# Substitutions in a nanobody against a MacB-like periplasmic domain

The target is a MacB-like periplasmic core domain-containing protein from the bacterial candidate phyla; the sequence used may be just one domain of it. The binder is a 126-residue nanobody. All structures and effects on binding described here are computed rather than measured.

Target sequence: MITRISDVSYNTVGFIHDKVIEDASTSQIGFIEGDAVLDLHKNTIGYILFGRIEDMHHDALAYIEGDILYDATHTVIAYLYSERIEDAFHNTVGYVHNQADKSMIAALIIFGFISLI

Starting nanobody: QVQLVESGGGLVQAGGSLRLSCAVSGRSLSLYSFGWFRQAPGKEREFVAGINWAIGRTYVADSAKGRFTISRDNAKNSVYLQMDSLKPEDTALYYCAAVRAARARNYYDESEYDYWGQGTQVTVSS

Residues are numbered sequentially along each chain, not by an antibody scheme. The site is largely hydrophobic, combining strand residues such as Leu61, helical Ile109 and Phe111, and a loop ending at Ile117.

In the starting complex, the nanobody's Leu31 (CDR1) rests on target Leu61. In CDR2, Asn52 hydrogen-bonds to the backbone of target Phe111, while Ala54 and Ile55 lie against Phe111 and Phe113. In CDR3, Arg100 forms a salt bridge with target Asp71, Ala102 meets Ile109 and the Ile117 backbone, and Arg105 leans on Leu116.

Each variant is built on, and compared with, the best design so far, called the baseline.

## R57W

Binder Arg57, in CDR2, grazes target Ile29 and Phe113. With tryptophan in its place, the nanobody is predicted to bind far worse. No reliable pose emerges. Although the neighbors are hydrophobic, a rigid indole may not fit where flexible arginine does.

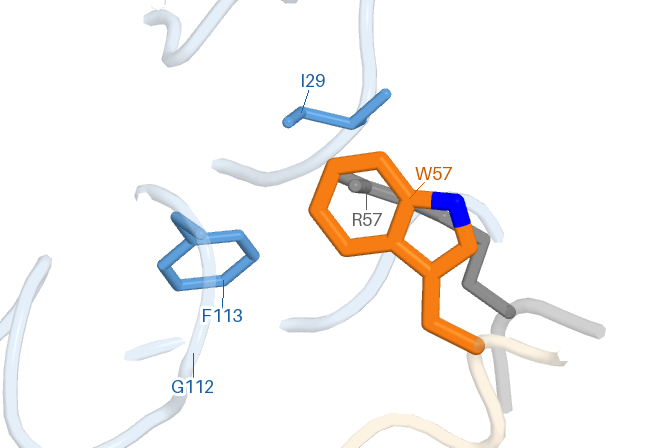
R57W near target Ile29, Gly112 and Phe113, with the old side chain gray, the new one orange and target residues blue. Only one of the repeated predictions is pictured each time, with dashes for its possible hydrogen bonds; the text counts only contacts that most of the models share.

## L31F

Binder Leu31 lies against target Leu61. The L31F variant falls far short of the baseline in the prediction and has no dependable pose. Phenylalanine keeps the hydrophobic character, so its larger, flatter shape is the likelier problem.

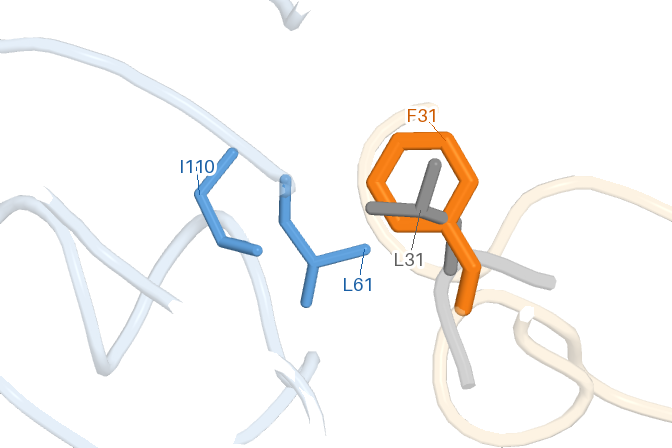
L31F beside target Leu61 and Ile110.

## L31H

Histidine offers target Leu61 a smaller, more polar ring in place of the same leucine. For predicted binding, this is a step backward, though a milder one than phenylalanine. The pose is again uncertain, suggesting that rings suit this position poorly.

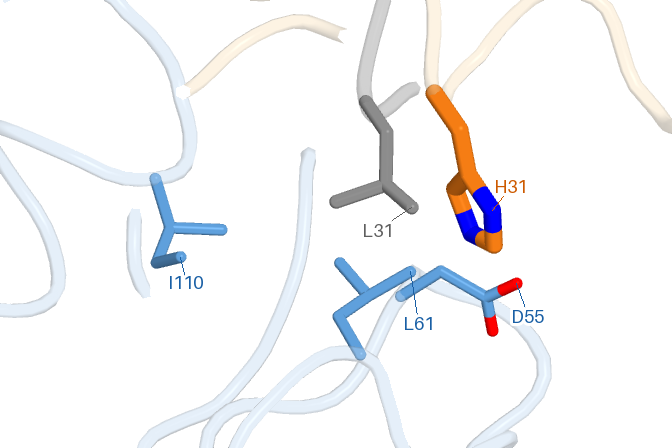
L31H, laid onto the earlier pose, near target Asp55, Leu61 and Ile110.

## A54I

The methyl group of binder Ala54, in CDR2, sits against target Phe111. According to the prediction, isoleucine makes the nanobody much worse at holding the target. The complex cannot be modelled with confidence; a branched side chain may be too bulky for so close an approach.

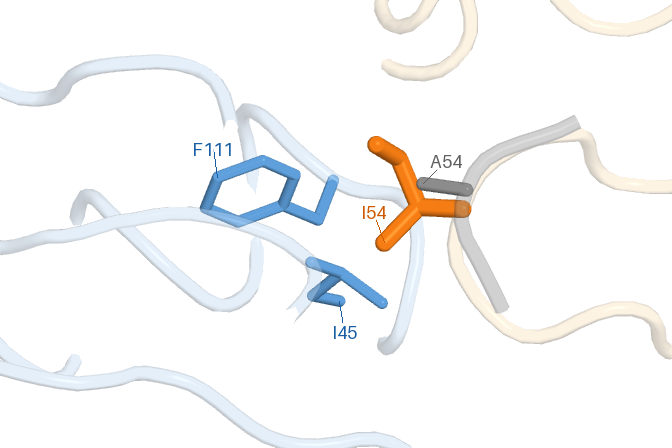
A54I, laid onto the earlier pose, beside target Ile45 and Phe111.

## S28G

Binder Ser28, in CDR1, makes only glancing contact with target Leu61. Glycine raises the predicted affinity, and S28G enters the baseline. The light contact persists, while binder Arg105 gains packing against target Ser115. Glycine's backbone freedom may let the nanobody settle differently, but the local contacts do not explain the gain.

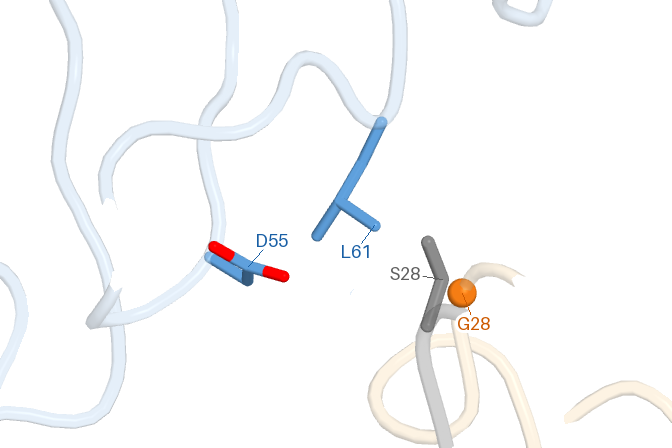
S28G near target Asp55 and Leu61.

## R103D

Binder Arg103, in CDR3, brushes target Ile117. With aspartate here, modelled binding is much poorer, and no convincing pose is found. A short, negatively charged side chain plausibly offers isoleucine less than arginine's long aliphatic stem does.

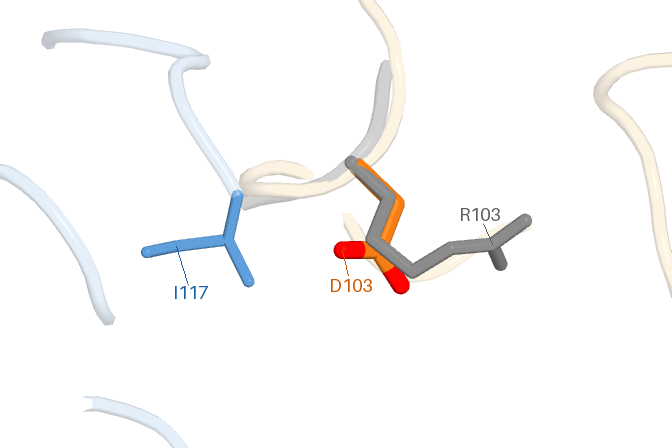
R103D, laid onto the earlier pose, beside target Ile117.

## R103Y/A104L

Binder Arg103 and Ala104 lightly touch target Ile117 and Ser115, respectively. The variant with tyrosine and leucine is predicted to outbind the baseline, and both substitutions are kept.

Tyr103 packs against Ile117, and the Leu104 backbone hydrogen-bonds to Ser115. Meanwhile, binder Ala101 loses its backbone hydrogen bond to Ser115, and Ala102 loses its bond and packing with Ile117. CDR3 thus appears to shift its grip along the loop. An aromatic face suits isoleucine, but this comparison cannot divide the credit between the substitutions.

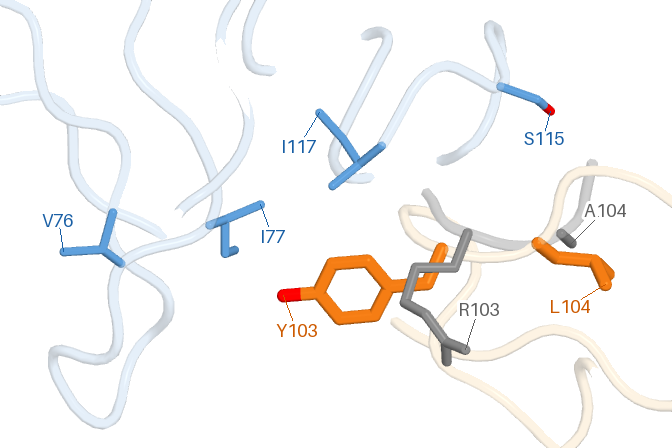
R103Y/A104L among target Val76, Ile77, Ser115 and Ile117.

## L31P

Proline replaces binder Leu31, still the partner of target Leu61. Computed binding takes a large step backward, with no trustworthy pose. Proline restricts the backbone and removes an amide hydrogen, either of which could distort CDR1.

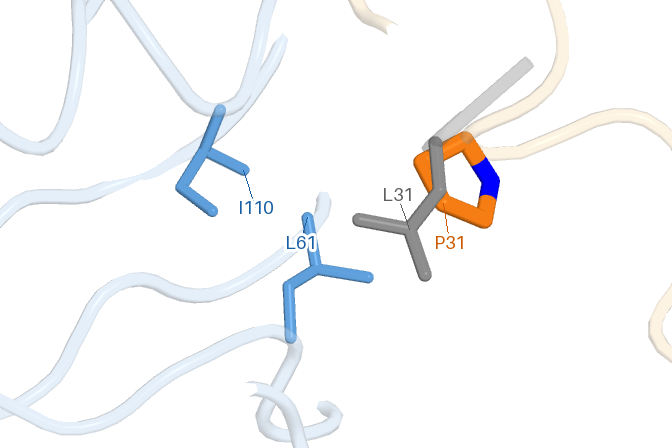
L31P, laid onto the earlier pose, near target Leu61 and Ile110.

## Y103G

Binder Tyr103 rests on target Ile117. The prediction has the glycine variant holding the target far less well and gives it no reliable pose. Removing the ring probably sacrifices useful packing and may also loosen CDR3.

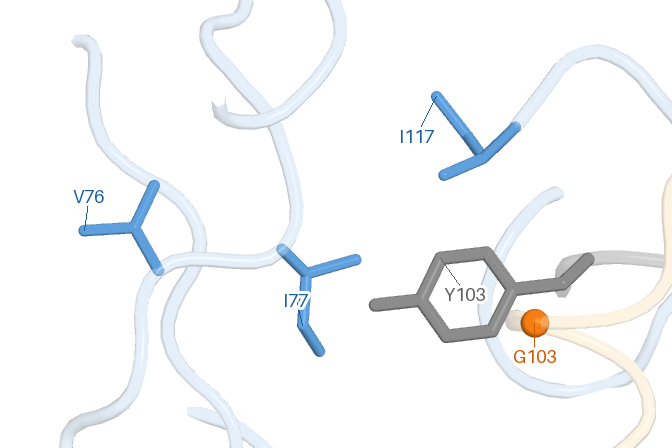
Y103G near target Val76, Ile77 and Ile117.

## D114A

Binder Asp114, late in CDR3, has no consistent contact with the target. Alanine raises the expected affinity, and D114A joins the baseline. Ala114 makes no lasting contact either, so the contacts offer no explanation. Removing a negative charge might help against this acidic target, or might alter the loop's shape.

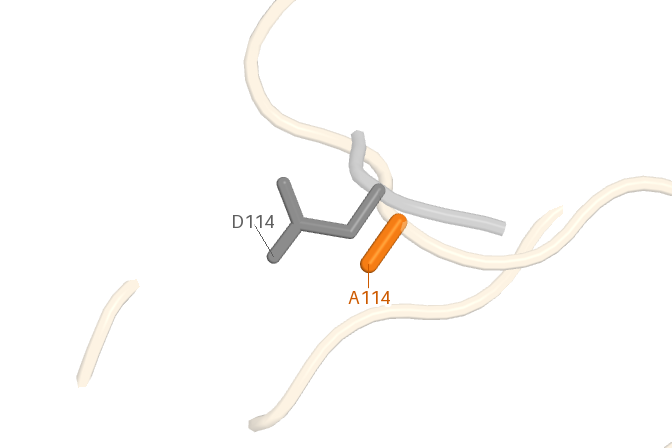
D114A, with no target residue close enough to be drawn.

## S30N

Binder Ser30, in CDR1, skims target Ile45, Asp55, Leu61 and Phe111. With asparagine substituted, the nanobody is expected to bind much more weakly. Its placement becomes uncertain, perhaps because these surrounding residues leave little room for an amide.

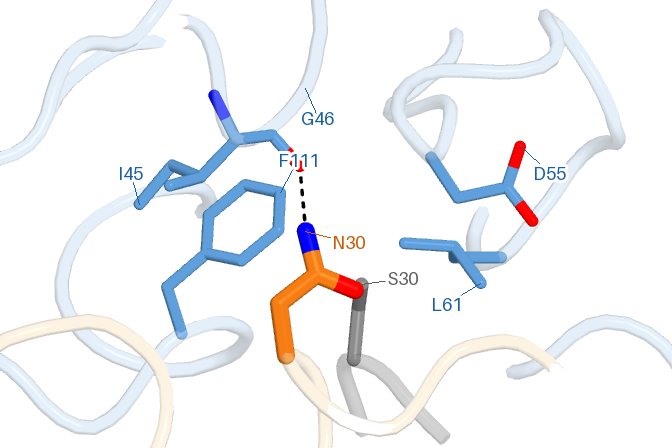
S30N among target Ile45, Asp55, Leu61 and Phe111.

## L31S

Serine now replaces the binder's Leu31 against target Leu61. This variant outperforms the baseline in predicted binding, and L31S is carried forward. Ser31 still packs against Leu61, so the contact does not require a large hydrophobic group. Together with the phenylalanine, histidine and proline results, this suggests a preference for a small residue that leaves the backbone unconstrained.

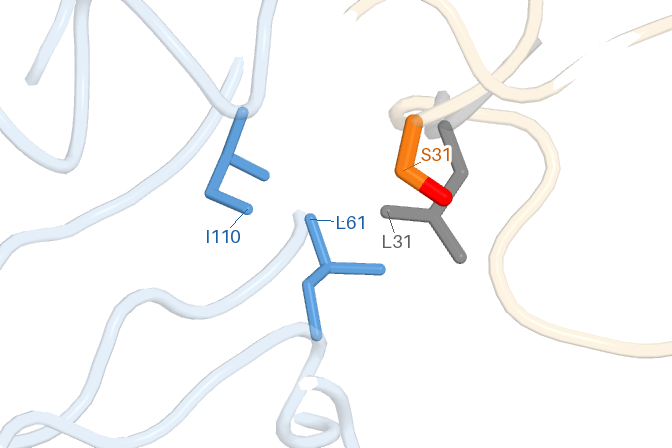
L31S beside target Leu61 and Ile110.

## A54W

In the current baseline, binder Ala54 touches both Ile45 and Phe111 of the target. Tryptophan is a major setback for predicted binding and yields no credible pose. As with isoleucine, the likely cause is too much bulk for the space.

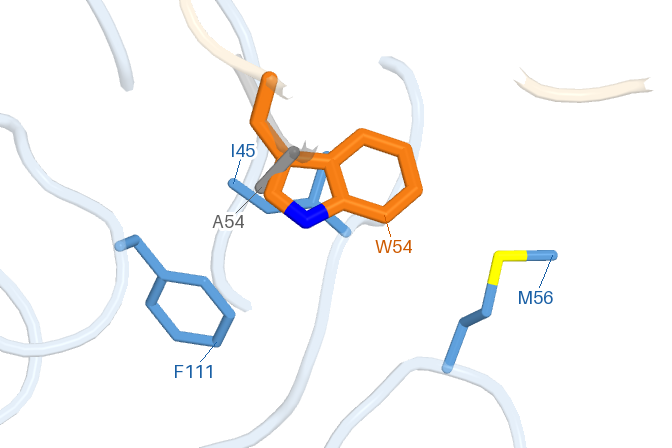
A54W near target Ile45, Met56 and Phe111.

## S30D/I55N

Binder Ser30 lightly contacts target Ile45, Asp55, Leu61 and Phe111, while binder Ile55 covers target Gly112 and Phe113. According to the prediction, aspartate and asparagine together greatly weaken the hold on the target.

Asp30 grazes target Met56 instead of Leu61 and remains near target Asp55, where like charges may repel. Asn55 keeps the Phe113 contact and hydrogen-bonds to the Phe111 backbone, but leaves Gly112. Binder Ala54 loses its packing on Phe111, and Arg105 trades its hydrogen bond to Ile117 for packing on Leu116 and Ile117. Either substitution, or both, could be responsible.

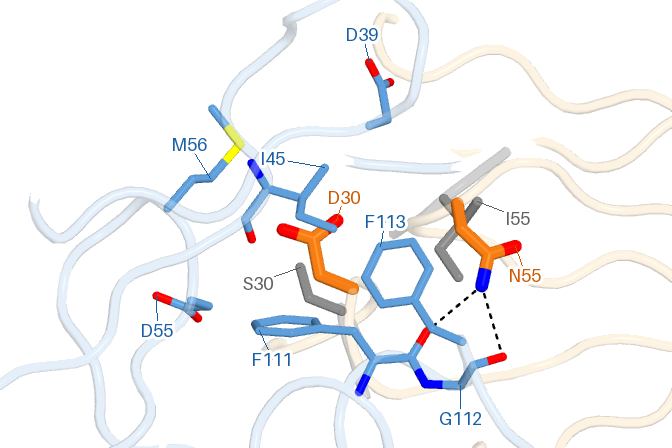
S30D/I55N near target Ile45, Asp55, Met56, Phe111, Gly112 and Phe113.

## Y103Q

Binder Tyr103 now lies against both Ile77 and Ile117 of the target. Glutamine sharply lowers the modelled affinity. It only brushes the two isoleucines, suggesting that a slender polar side chain cannot replace the ring's broad surface.

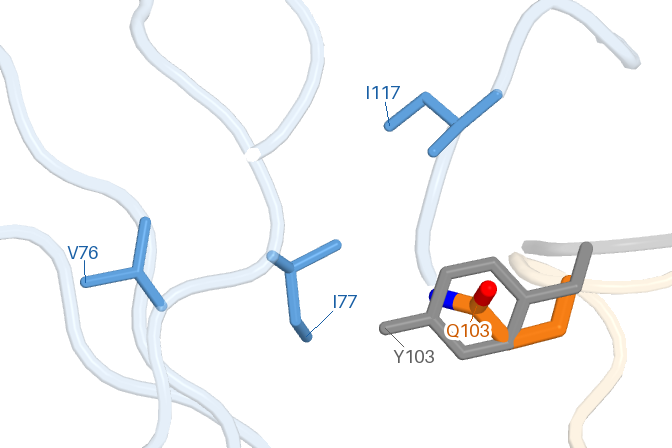
Y103Q near target Val76, Ile77 and Ile117.

## S31D

Binder Ser31 contacts target Leu61. With aspartate in place, the nanobody is predicted to bind far worse. The Leu61 contact survives, but binder Arg105 loses its hydrogen bonds to the backbone of target Leu116 and Ile117. Small size is apparently not enough: a charge beside leucine may be costly and may shift the whole nanobody.

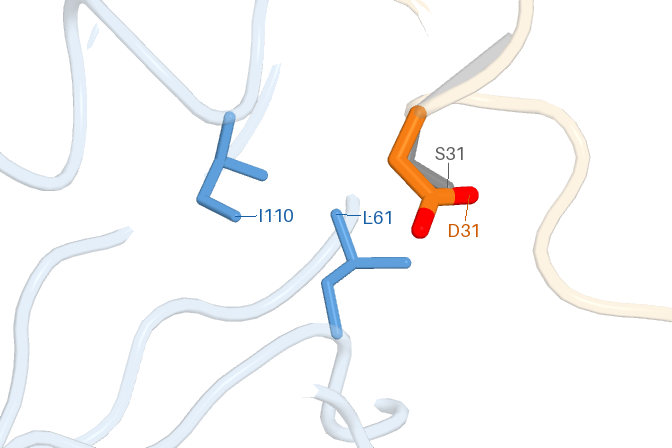
S31D beside target Leu61 and Ile110.

## S31A/R105T

Binder Ser31 meets target Leu61, and binder Arg105 hydrogen-bonds to the backbone of Leu116 and Ile117. The alanine and threonine variant underperforms the baseline in the prediction.

Ala31 keeps the Leu61 contact, whereas Thr105 merely skims Ser115 and Ile117. Binder Arg100 gains packing on target Asp71. Threonine's shorter reach and the lost hydrogen bonds are a plausible cause, although neither substitution is tested alone.

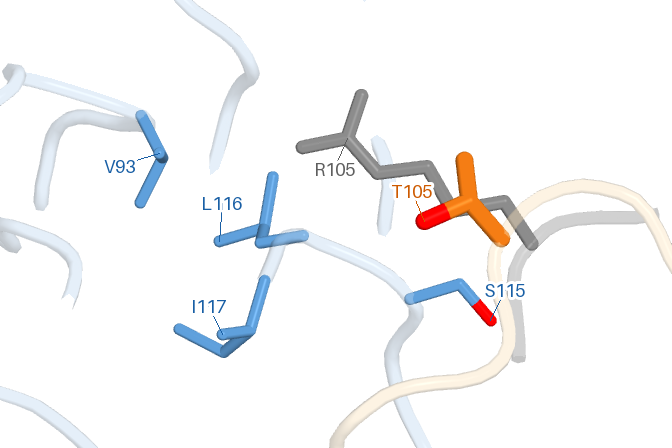
R105T near target Val93, Ser115, Leu116 and Ile117.

## Y103W

Tryptophan replaces binder Tyr103, the ring against target Ile77 and Ile117. For computed binding, this is a large step backward. Trp103 packs against both isoleucines, but binder Arg105 loses its hydrogen bond to the Ile117 backbone. The larger ring may displace its neighbor, so aromatic character alone seems insufficient.

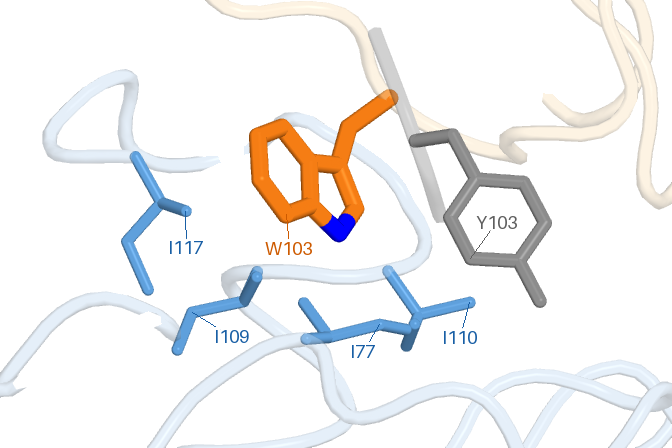
Y103W, with the old binder laid onto the new pose, near target Ile77, Ile109, Ile110 and Ile117.

## The final design and what the target favors

The best design carries S28G/L31S/R103Y/A104L/D114A. It is predicted to bind far better than the starting nanobody, with a confidently modelled interface.

Final nanobody: QVQLVESGGGLVQAGGSLRLSCAVSGRGLSSYSFGWFRQAPGKEREFVAGINWAIGRTYVADSAKGRFTISRDNAKNSVYLQMDSLKPEDTALYYCAAVRAAYLRNYYDESEYAYWGQGTQVTVSS

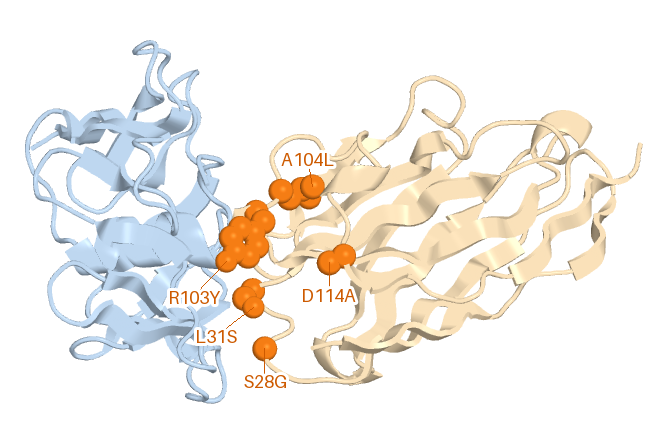
The final complex, with the target pale blue, the binder pale orange and side chains that differ from the start as orange spheres.

In CDR3, the predictions favor tyrosine at 103 against target Ile77 and Ile117; glycine, glutamine and tryptophan all fare much worse, as does aspartate in place of the original arginine. Beside it, Ala102 packs on target Ile109, the Leu104 backbone bonds to Ser115, and Arg105 bonds to the backbone of Leu116 and Ile117. Several poorer variants lose one or both of these arginine bonds, which argues for preserving them.

In CDR2, the favored arrangement keeps a small alanine at 54 against target Ile45 and Phe111, with Asn52 bonding to the Phe111 backbone and Ile55 covering Gly112 and Phe113. In CDR1, the predictions prefer small, uncharged residues: glycine at 28, serine at 30 and serine at 31 against target Leu61. Away from the contacts, they prefer alanine to aspartate at 114.

They disfavor rings, proline or aspartate at 31, asparagine at 30, added bulk at 54 and tryptophan at 57. Hydrophobic as this site is, the predictions favor a close fit with small side chains and one well-placed tyrosine over simply adding hydrophobic bulk.